Q: What is the starting design, and how does it sit on the ribosomal silencing factor RsfS from the Bacteroidota/Chlorobiota group?

The target sequence: MAGKKVRSASEMLATIVTEGIFEKKGEDVVTIDLRKMHNAVADFFVVCHAGSRAQVEAIADSVQMEVKKAVGHNVWKKEGFENAEWVLLDYVDVVVHIFQETARKYYRLEDLWADAEIRLCKPAPPAKKKTKKNASAEEV

The starting binder, a 114-residue nanobody: QVQLVESGGGLVQAEGSLRLSCLVSGDFSNPSFMGWYRQAPGKQREFVARILTDRITYYADSVRGRFTISKDNSKKTLYLQMGSLQPEDTAVYYCRLESSGDYWGQGTQVTVSS

Predicted structure:
Amino acid sequence: MAGKKVRSASEMLATIVTEGIFEKKGEDVVTIDLRKMHNAVADFFVVCHAGSRAQVEAIADSVQMEVKKAVGHNVWKKEGFENAEWVLLDYVDVVVHIFQETARKYYRLEDLWADAEIRLCKPAPPAKKKTKKNASAEEV
Amino acid sequence: QVQLVESGGGLVQAEGSLRLSCLVSGDFSNPSFMGWYRQAPGKQREFVARILTDRITYYADSVRGRFTISKDNSKKTLYLQMGSLQPEDTAVYYCRLESSGDYWGQGTQVTVSS
């Protein structure tokens, strides 16, 4: 039927990942949609950065907890925790990249997939606009 | 500070097989993409295969099903297993470390005779 949209498991997983990133205030969160690229074996990359090693590790933990809670998945492989300049969490269809900011600028990972659809993710606005008063103003 | 050295090229008859190796020397501790590219005479360098982890691989359509990329992290070595080789696969093959400084090897010649 017209207008029916089926969100794949990998799209849902990418969304859950971004929620875990925002929980620990990850910055400049982007998704790289690889599904239309020939020969890609992953559907999405999710990329963000943080200001410190501790924050990178906290984001990685938050993502793992959110994914486990939401869909029961364990990470297949994780790398980079030794110095936490660039941590990778591999969920097969979704690969998560968590950088310290200086490492992100140095490696420029997104440039390798500049032909893919890249989307900047934003958290929802603060809830103040959802008051009863706001709803009445919208009607006028 | 990172060096890539390819080996394993040579002359092989059509339908034959070769395994290319790429030894990575120097120090890197972060996740990296590694890949193989090739350049035939008179043509632009083209992508062949890329690997991120032990299982996330990408292949050019022209080599899918015939070539297999793999790596051995303990030996710091990237491999390209090439099967069912055809004369059109004749090229200089290059190893690339894509995410850190964009490093390339010097190349190894593969020649497939008919």

A: All structures and binding changes here are computational predictions, not observations. Numbering runs sequentially along each chain, without an antibody scheme.

In the binder's CDR1 loop, P31 rests on target W86 and L88, and F33 on target F45, L109, L112 and W113. In CDR2, R55 forms a salt bridge with target D90, while I56 meets target V41 and V95. CDR3 touches target W86, Y107 and L112.

Q: Does the first step, F33->L/R50->N/T53->N, make the binder stick better?

A: No, predicted binding is worse. The replacements remove the F33 ring from its hydrophobic patch and alter T53, which hydrogen-bonds to target D90; binder R50 has no steady contact to lose. The variant cannot be placed reliably, so the cause stays open. The starting design remains the parent sequence, on which the next step builds.

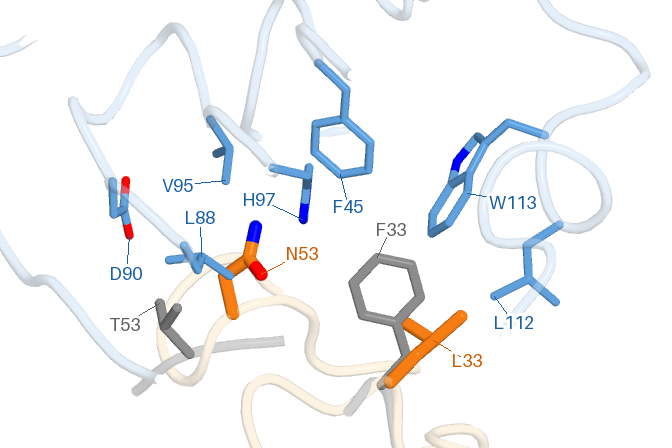
F33->L and T53->N laid onto the earlier pose near target F45, D90 and W113, with old side chains gray, new ones orange and target residues blue. Throughout, dashed lines are the polar contacts of just the one model drawn; the text follows the consensus of the predictions, so the two can differ.

Q: How does S32->T/R55->K/Y58->W alter the interaction?

A: The modelled interaction is diminished, and the parent sequence stays. Binder S32 grazes target W86, and Y58 lies against target W113. Binder R55 pairs with target D90, leans on W76 and V92, and hydrogen-bonds to the V92 backbone. Lysine may not reproduce that network, but with three replacements and no dependable structure, this is a guess.

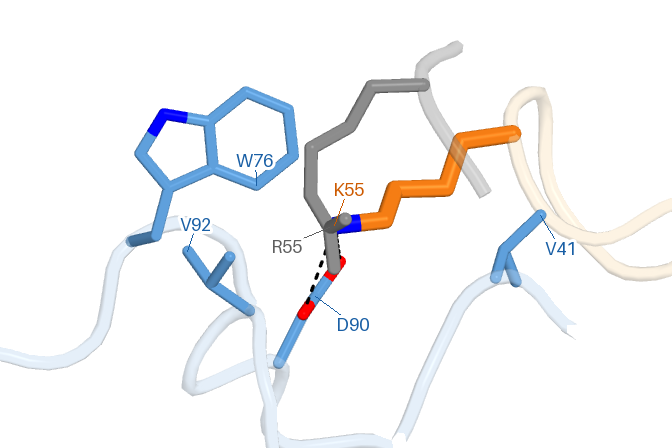
R55->K with target V41, W76, D90 and V92.

Q: Does P31->Y reduce affinity?

A: Yes, it is predicted to, so proline stays. Its compact ring fits against target W86 and L88. Tyrosine, which yields no trustworthy pose, may be too bulky there or may change the loop's shape.

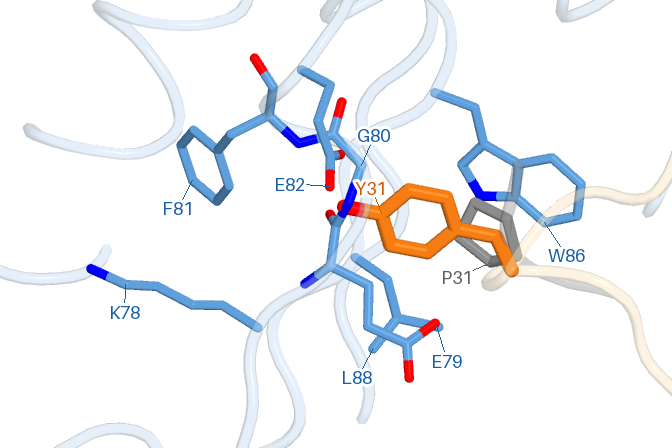
P31->Y laid onto the earlier pose near target E79, W86 and L88.

Q: Which direction does affinity move with T53->V?

A: Computed affinity stays about level, and threonine is retained. Valine swaps a hydroxyl for a methyl, giving up the hydrogen bond to target D90 and touching target E79 and L88 instead. The binder shifts, and its R55 stops packing against target V92. Gains and losses plausibly cancel.

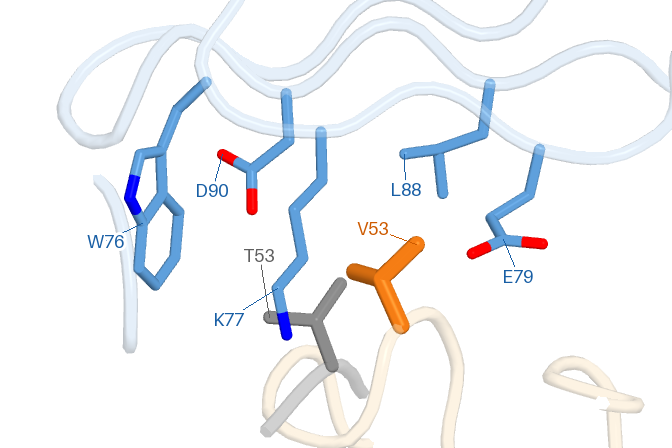
T53->V with target E79, L88 and D90.

Q: Is it true that N30->S leaves binding unaffected?

A: No, binding is expected to rise, and S30 enters the parent sequence. Asparagine touches and hydrogen-bonds to target Y107, whereas the shorter serine bonds to target E79. The pose shifts: binder F33 reaches target Y107, binder R50 meets target L112, and the binder's S99 backbone bonds to target Y106, though R55 loses its packing on target V92. This resettling may matter as much as serine's own bond.

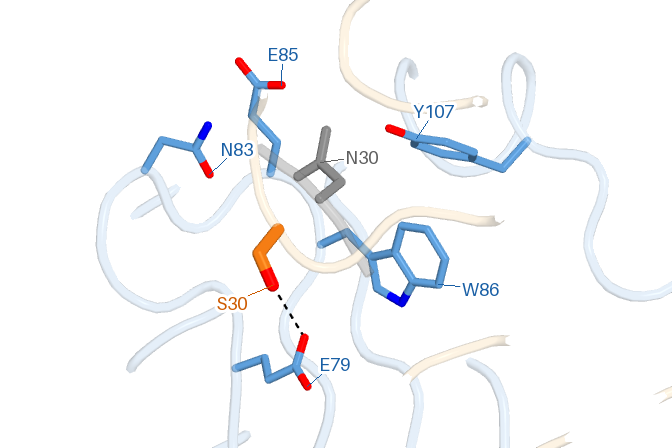
N30->S with target E79, W86 and Y107.

Q: Does D54->E make the binder hold on better?

A: Yes, predicted binding improves, and E54 is carried forward. It preserves the salt bridge to target K77, and its extra methylene lets it also lie against that lysine. Binder R55 regains target V92, while binder Y58 leaves target M37. The gains apparently outweigh having the like charge of target E79 nearby.

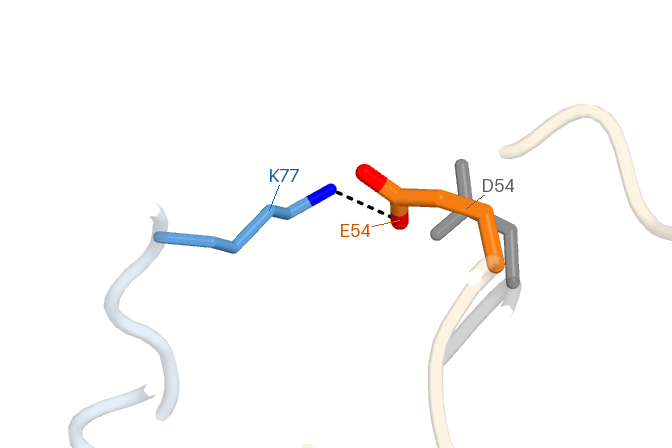
D54->E with target K77.

Q: What does E98->N do to the interaction?

A: The computed interaction is enhanced, so N98 is kept. Glutamate only brushes target Y107; the neutral amide hydrogen-bonds to target Y106 and nestles against both tyrosines. Elsewhere, binder F33 gains target W113, binder R50 bonds to the target's L112 backbone, and binder Y58 returns to target M37. This aromatic surface seems to suit an uncharged group better.

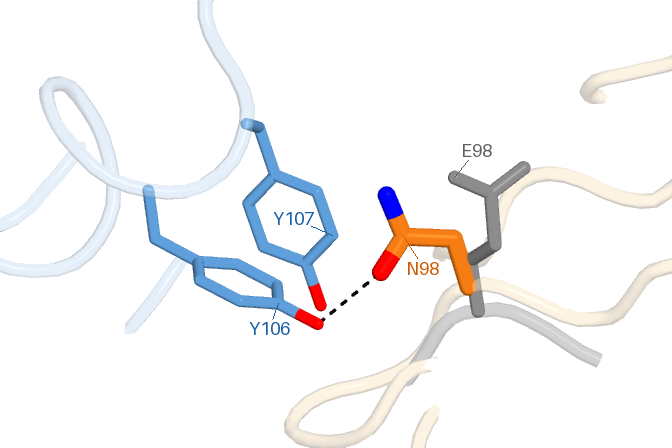
E98->N with target Y106 and Y107.

Q: Does S99->A lower affinity?

A: No, predicted affinity is about the same, and the parent sequence keeps serine. That residue scarcely reaches target Y107, while alanine bonds to it through the binder backbone. The hydroxyl appears dispensable.

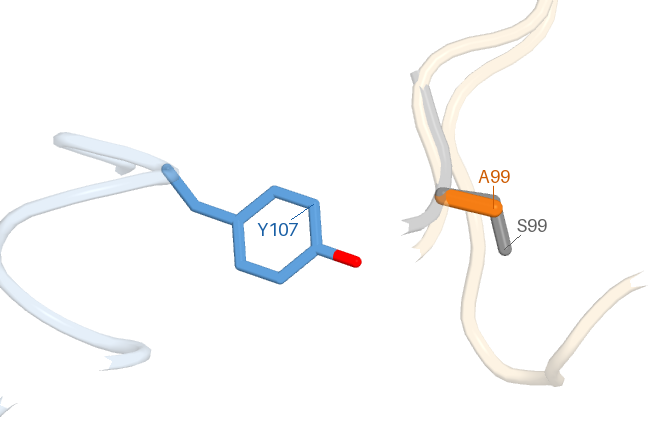
S99->A with target Y107.

Q: Which way does affinity go with S30->N?

A: Sharply downward in the prediction, so S30 stays. The reversal removes the serine that bonds to target E79, and no convincing pose emerges. Asparagine is accommodated in the starting design, so the later replacements may depend on the arrangement serine allows.

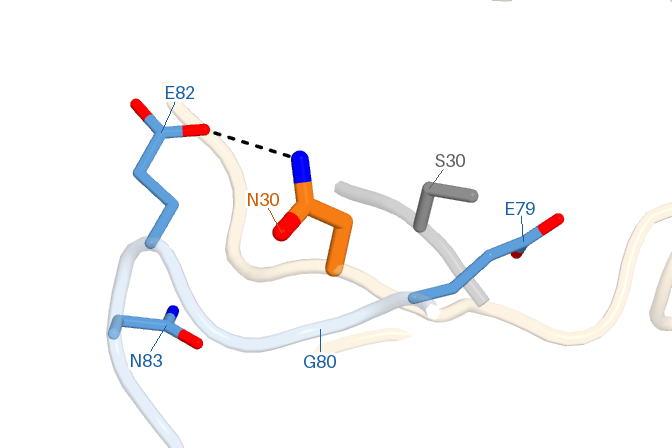
S30->N with target E79, G80, E82 and N83.

Q: Would L52->F/I56->V/S99->Q leave binding as it is?

A: No, modelled binding drops steeply, and none is kept. Binder residue 52 moves from target W86 and L88 to F45, L109 and W113. The shorter V56 keeps target F45 but loses V41 and V95, and Q99, like serine, hardly meets target Y107. Binder F33, R50 and Y58 lose the contacts gained with N98, although binder R64 picks up target N39. Disturbed hydrophobic packing is a likely cause, but no replacement is isolated.

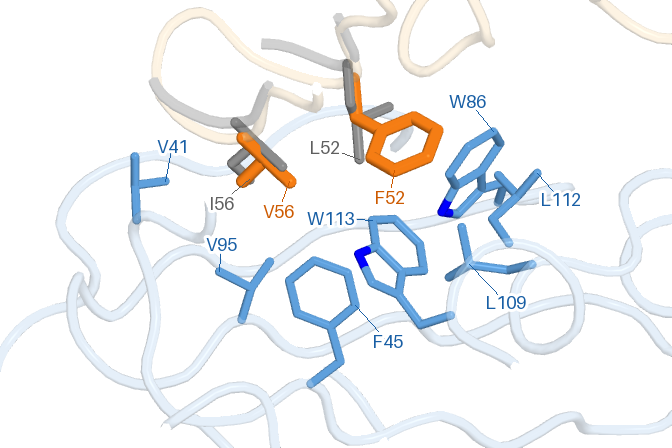
L52->F and I56->V with target V41, F45, W86, V95 and W113.

Q: Does F33->P/S99->A/S100->G give a better grip?

A: Yes, predicted binding improves, and all three join the parent sequence. P33 keeps target W86 and Y107 but gives up L109, L112 and W113. A99 settles against target Y106 and Y107, and G100 trades a backbone bond to target Y107 for one to the Y106 backbone.

Binder L52 gains target F45 and L109 while leaving L88, and binder T53 meets target E79. Binder I56 loses target V41, and binder Y58 its bond to target D115. Smaller side chains may let the loops seat better. Alanine alone changes little earlier, but the credit here cannot be divided.

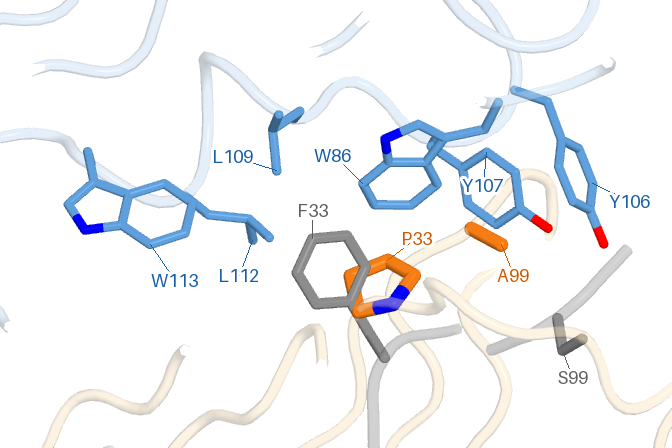
F33->P and S99->A with target W86, Y106, Y107 and L109.

Q: How does G100->M change the interaction?

A: It is predicted to weaken, so glycine stays. Methionine touches target A103, Y106 and Y107 and makes a backbone bond to Y107, while binder I56 and N98 also gain contacts. However, the backbone pairing with target Y106 disappears, binder L52 loses target F45 and L109, and binder Y58 loses target A40. The added contacts seem not to repay the displaced ones.

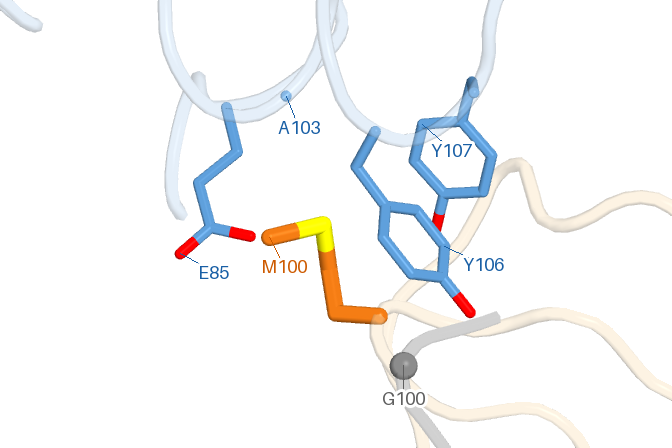
G100->M, with the old binder laid onto the new pose, near target A103, Y106 and Y107.

Q: Does Y58->K reduce affinity?

A: No, computed affinity barely moves, and tyrosine is retained. Its ring covers target M37, N39 and A40; lysine touches target M37 and W113 and forms a salt bridge with D115. Binder I56 regains target V41, but binder L52 loses target F45, and binder Y59 and D61 lose their bonds to target N39. It looks like an even trade.

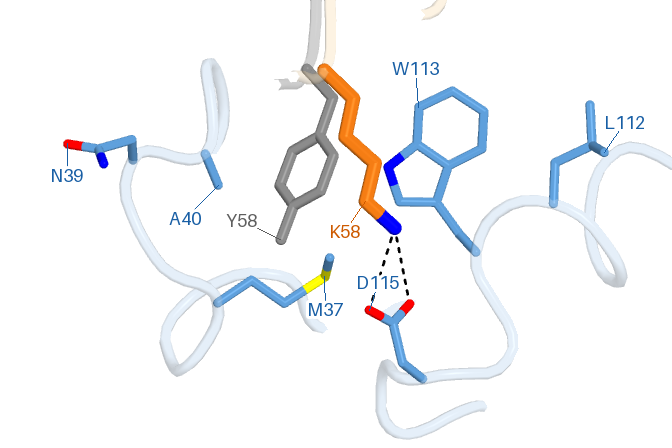
Y58->K with target M37, N39, W113 and D115.

Q: Where does affinity head with L52->V/I56->V/Y103->F?

A: Far downward, by prediction, leaving the parent sequence unchanged. Binder L52 and I56 together cover target F45, W86, L88, V95, L109 and W113, while binder Y103 only skims target Y106. Shortening both aliphatic side chains could leave gaps, though there is no reliable pose to confirm it.

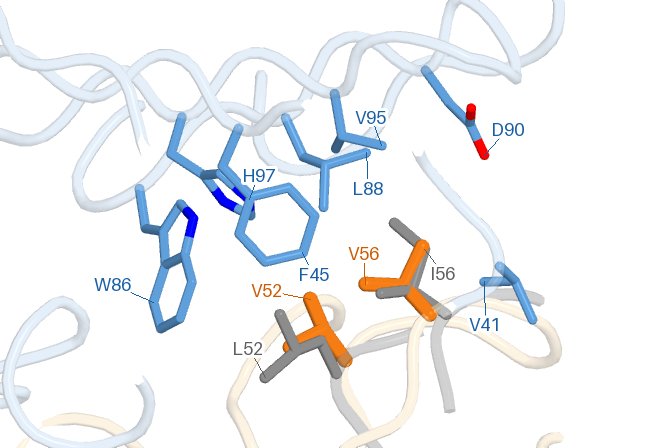
L52->V and I56->V with target F45, W86, L88 and V95.

Q: Is binding unaffected by S32->T?

A: Yes, modelled binding is essentially unaffected, and serine stays. Either residue makes only glancing contact with target W86, so the added methyl probably has little to engage.

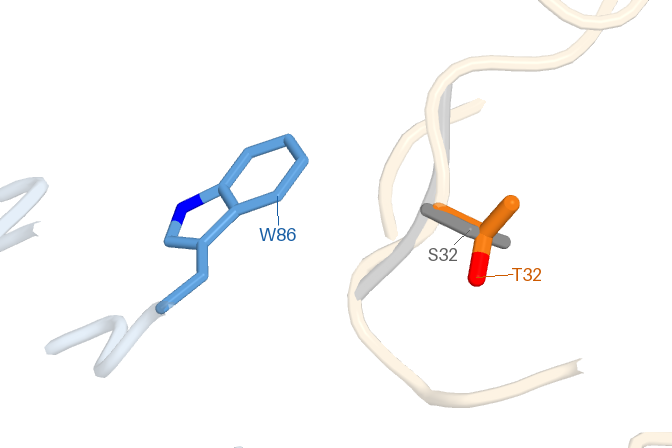
S32->T with target W86.

Q: Does P33->R help the binder stick?

A: No, predicted binding is much worse, and proline is kept. It sits against the rings of target W86 and Y107, whereas the arginine variant has no credible placement. Since both phenylalanine and proline fit here, a long, charged side chain may be a poor match for this nonpolar spot.

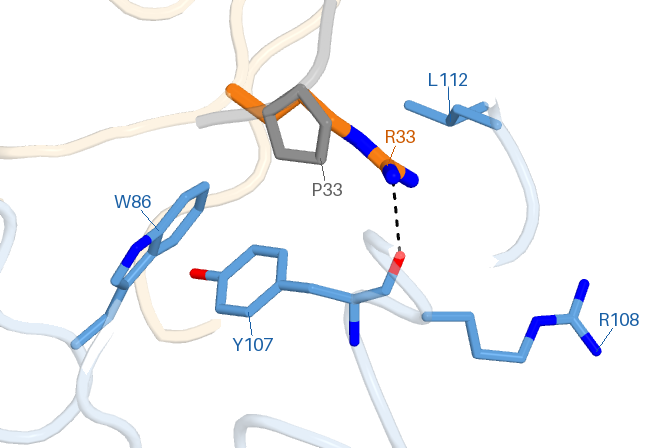
P33->R with target W86, Y107, R108 and L112.

Q: How does S32->V/I56->Y/D102->Y affect the interaction?

A: The computed interaction is greatly diminished, and the parent sequence stands. Binder S32 hardly touches the target, but I56 fits among target F45, L88 and V95, and binder D102 pairs with target R108. Tyrosines could crowd the first site and would forfeit the salt bridge at the second. Without a dependable pose or single replacements, these effects cannot be separated.

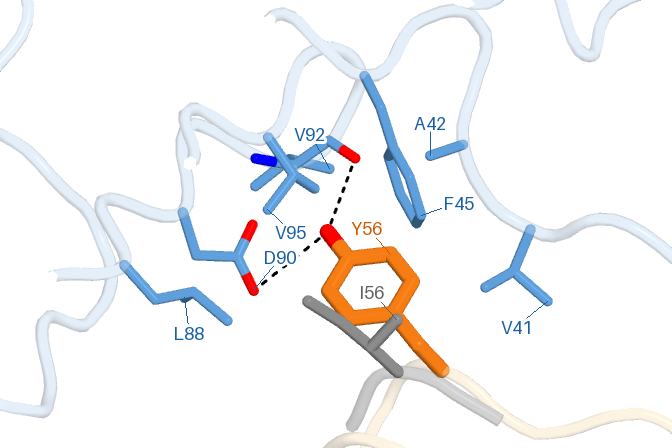
I56->Y with target F45, L88 and V95.

Q: Which direction does Y59->P take affinity?

A: Predicted affinity stays roughly put, and tyrosine remains. The hydrogen bond to target N39 comes from the binder backbone and survives the replacement. Proline adds some packing against that asparagine, apparently of little value.

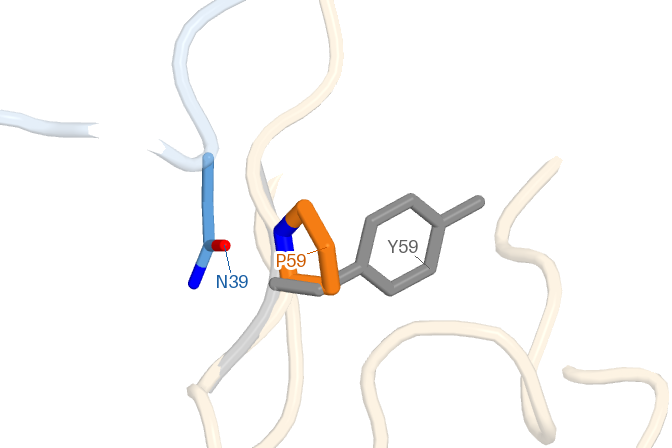
Y59->P with target N39.

Q: Which design comes out best overall?

A: The one carrying N30->S/F33->P/D54->E/E98->N/S99->A/S100->G. It is predicted to bind far better than the start, with a confidently modelled interface.

Its sequence: QVQLVESGGGLVQAEGSLRLSCLVSGDFSSPSPMGWYRQAPGKQREFVARILTERITYYADSVRGRFTISKDNSKKTLYLQMGSLQPEDTAVYYCRLNAGGDYWGQGTQVTVSS

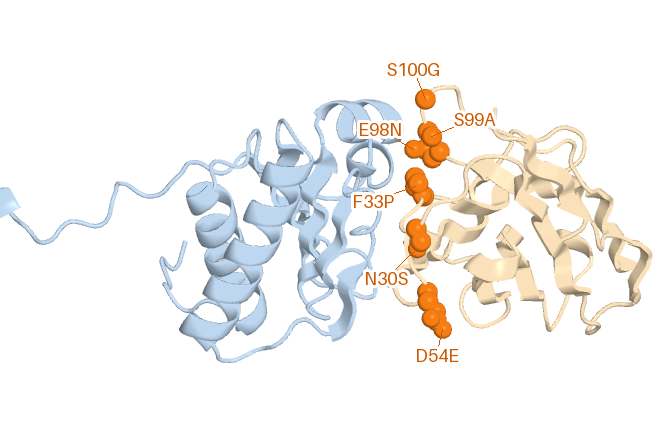
The whole final complex, with the target pale blue, the binder pale orange and side chains that differ from the start as orange spheres.

Q: What does this target want from a binder?

A: The predictions favor closely fitted nonpolar side chains over target F45, W86, L88, V95, L109 and W113, supplied by binder P31, P33, L52 and I56. Beside target Y106 and Y107, they favor small, neutral residues: binder N98, plus A99 and G100 in combination with P33.

Polar contacts surround this core. Serine is preferred at binder position 30, facing target E79, and glutamate at 54, which pairs with target K77 when introduced, although that pairing is not among the final contacts. The best design also uses binder R55 against target D90, D102 against target R108, and R50 against the target's L112 backbone, though none is tested alone.

Binder positions 32, 58 and 59 tolerate the single replacements tried. The predictions disfavor a return to asparagine at 30, tyrosine at 31, arginine at 33, methionine at 100, and the combinations that resize 52 or 56.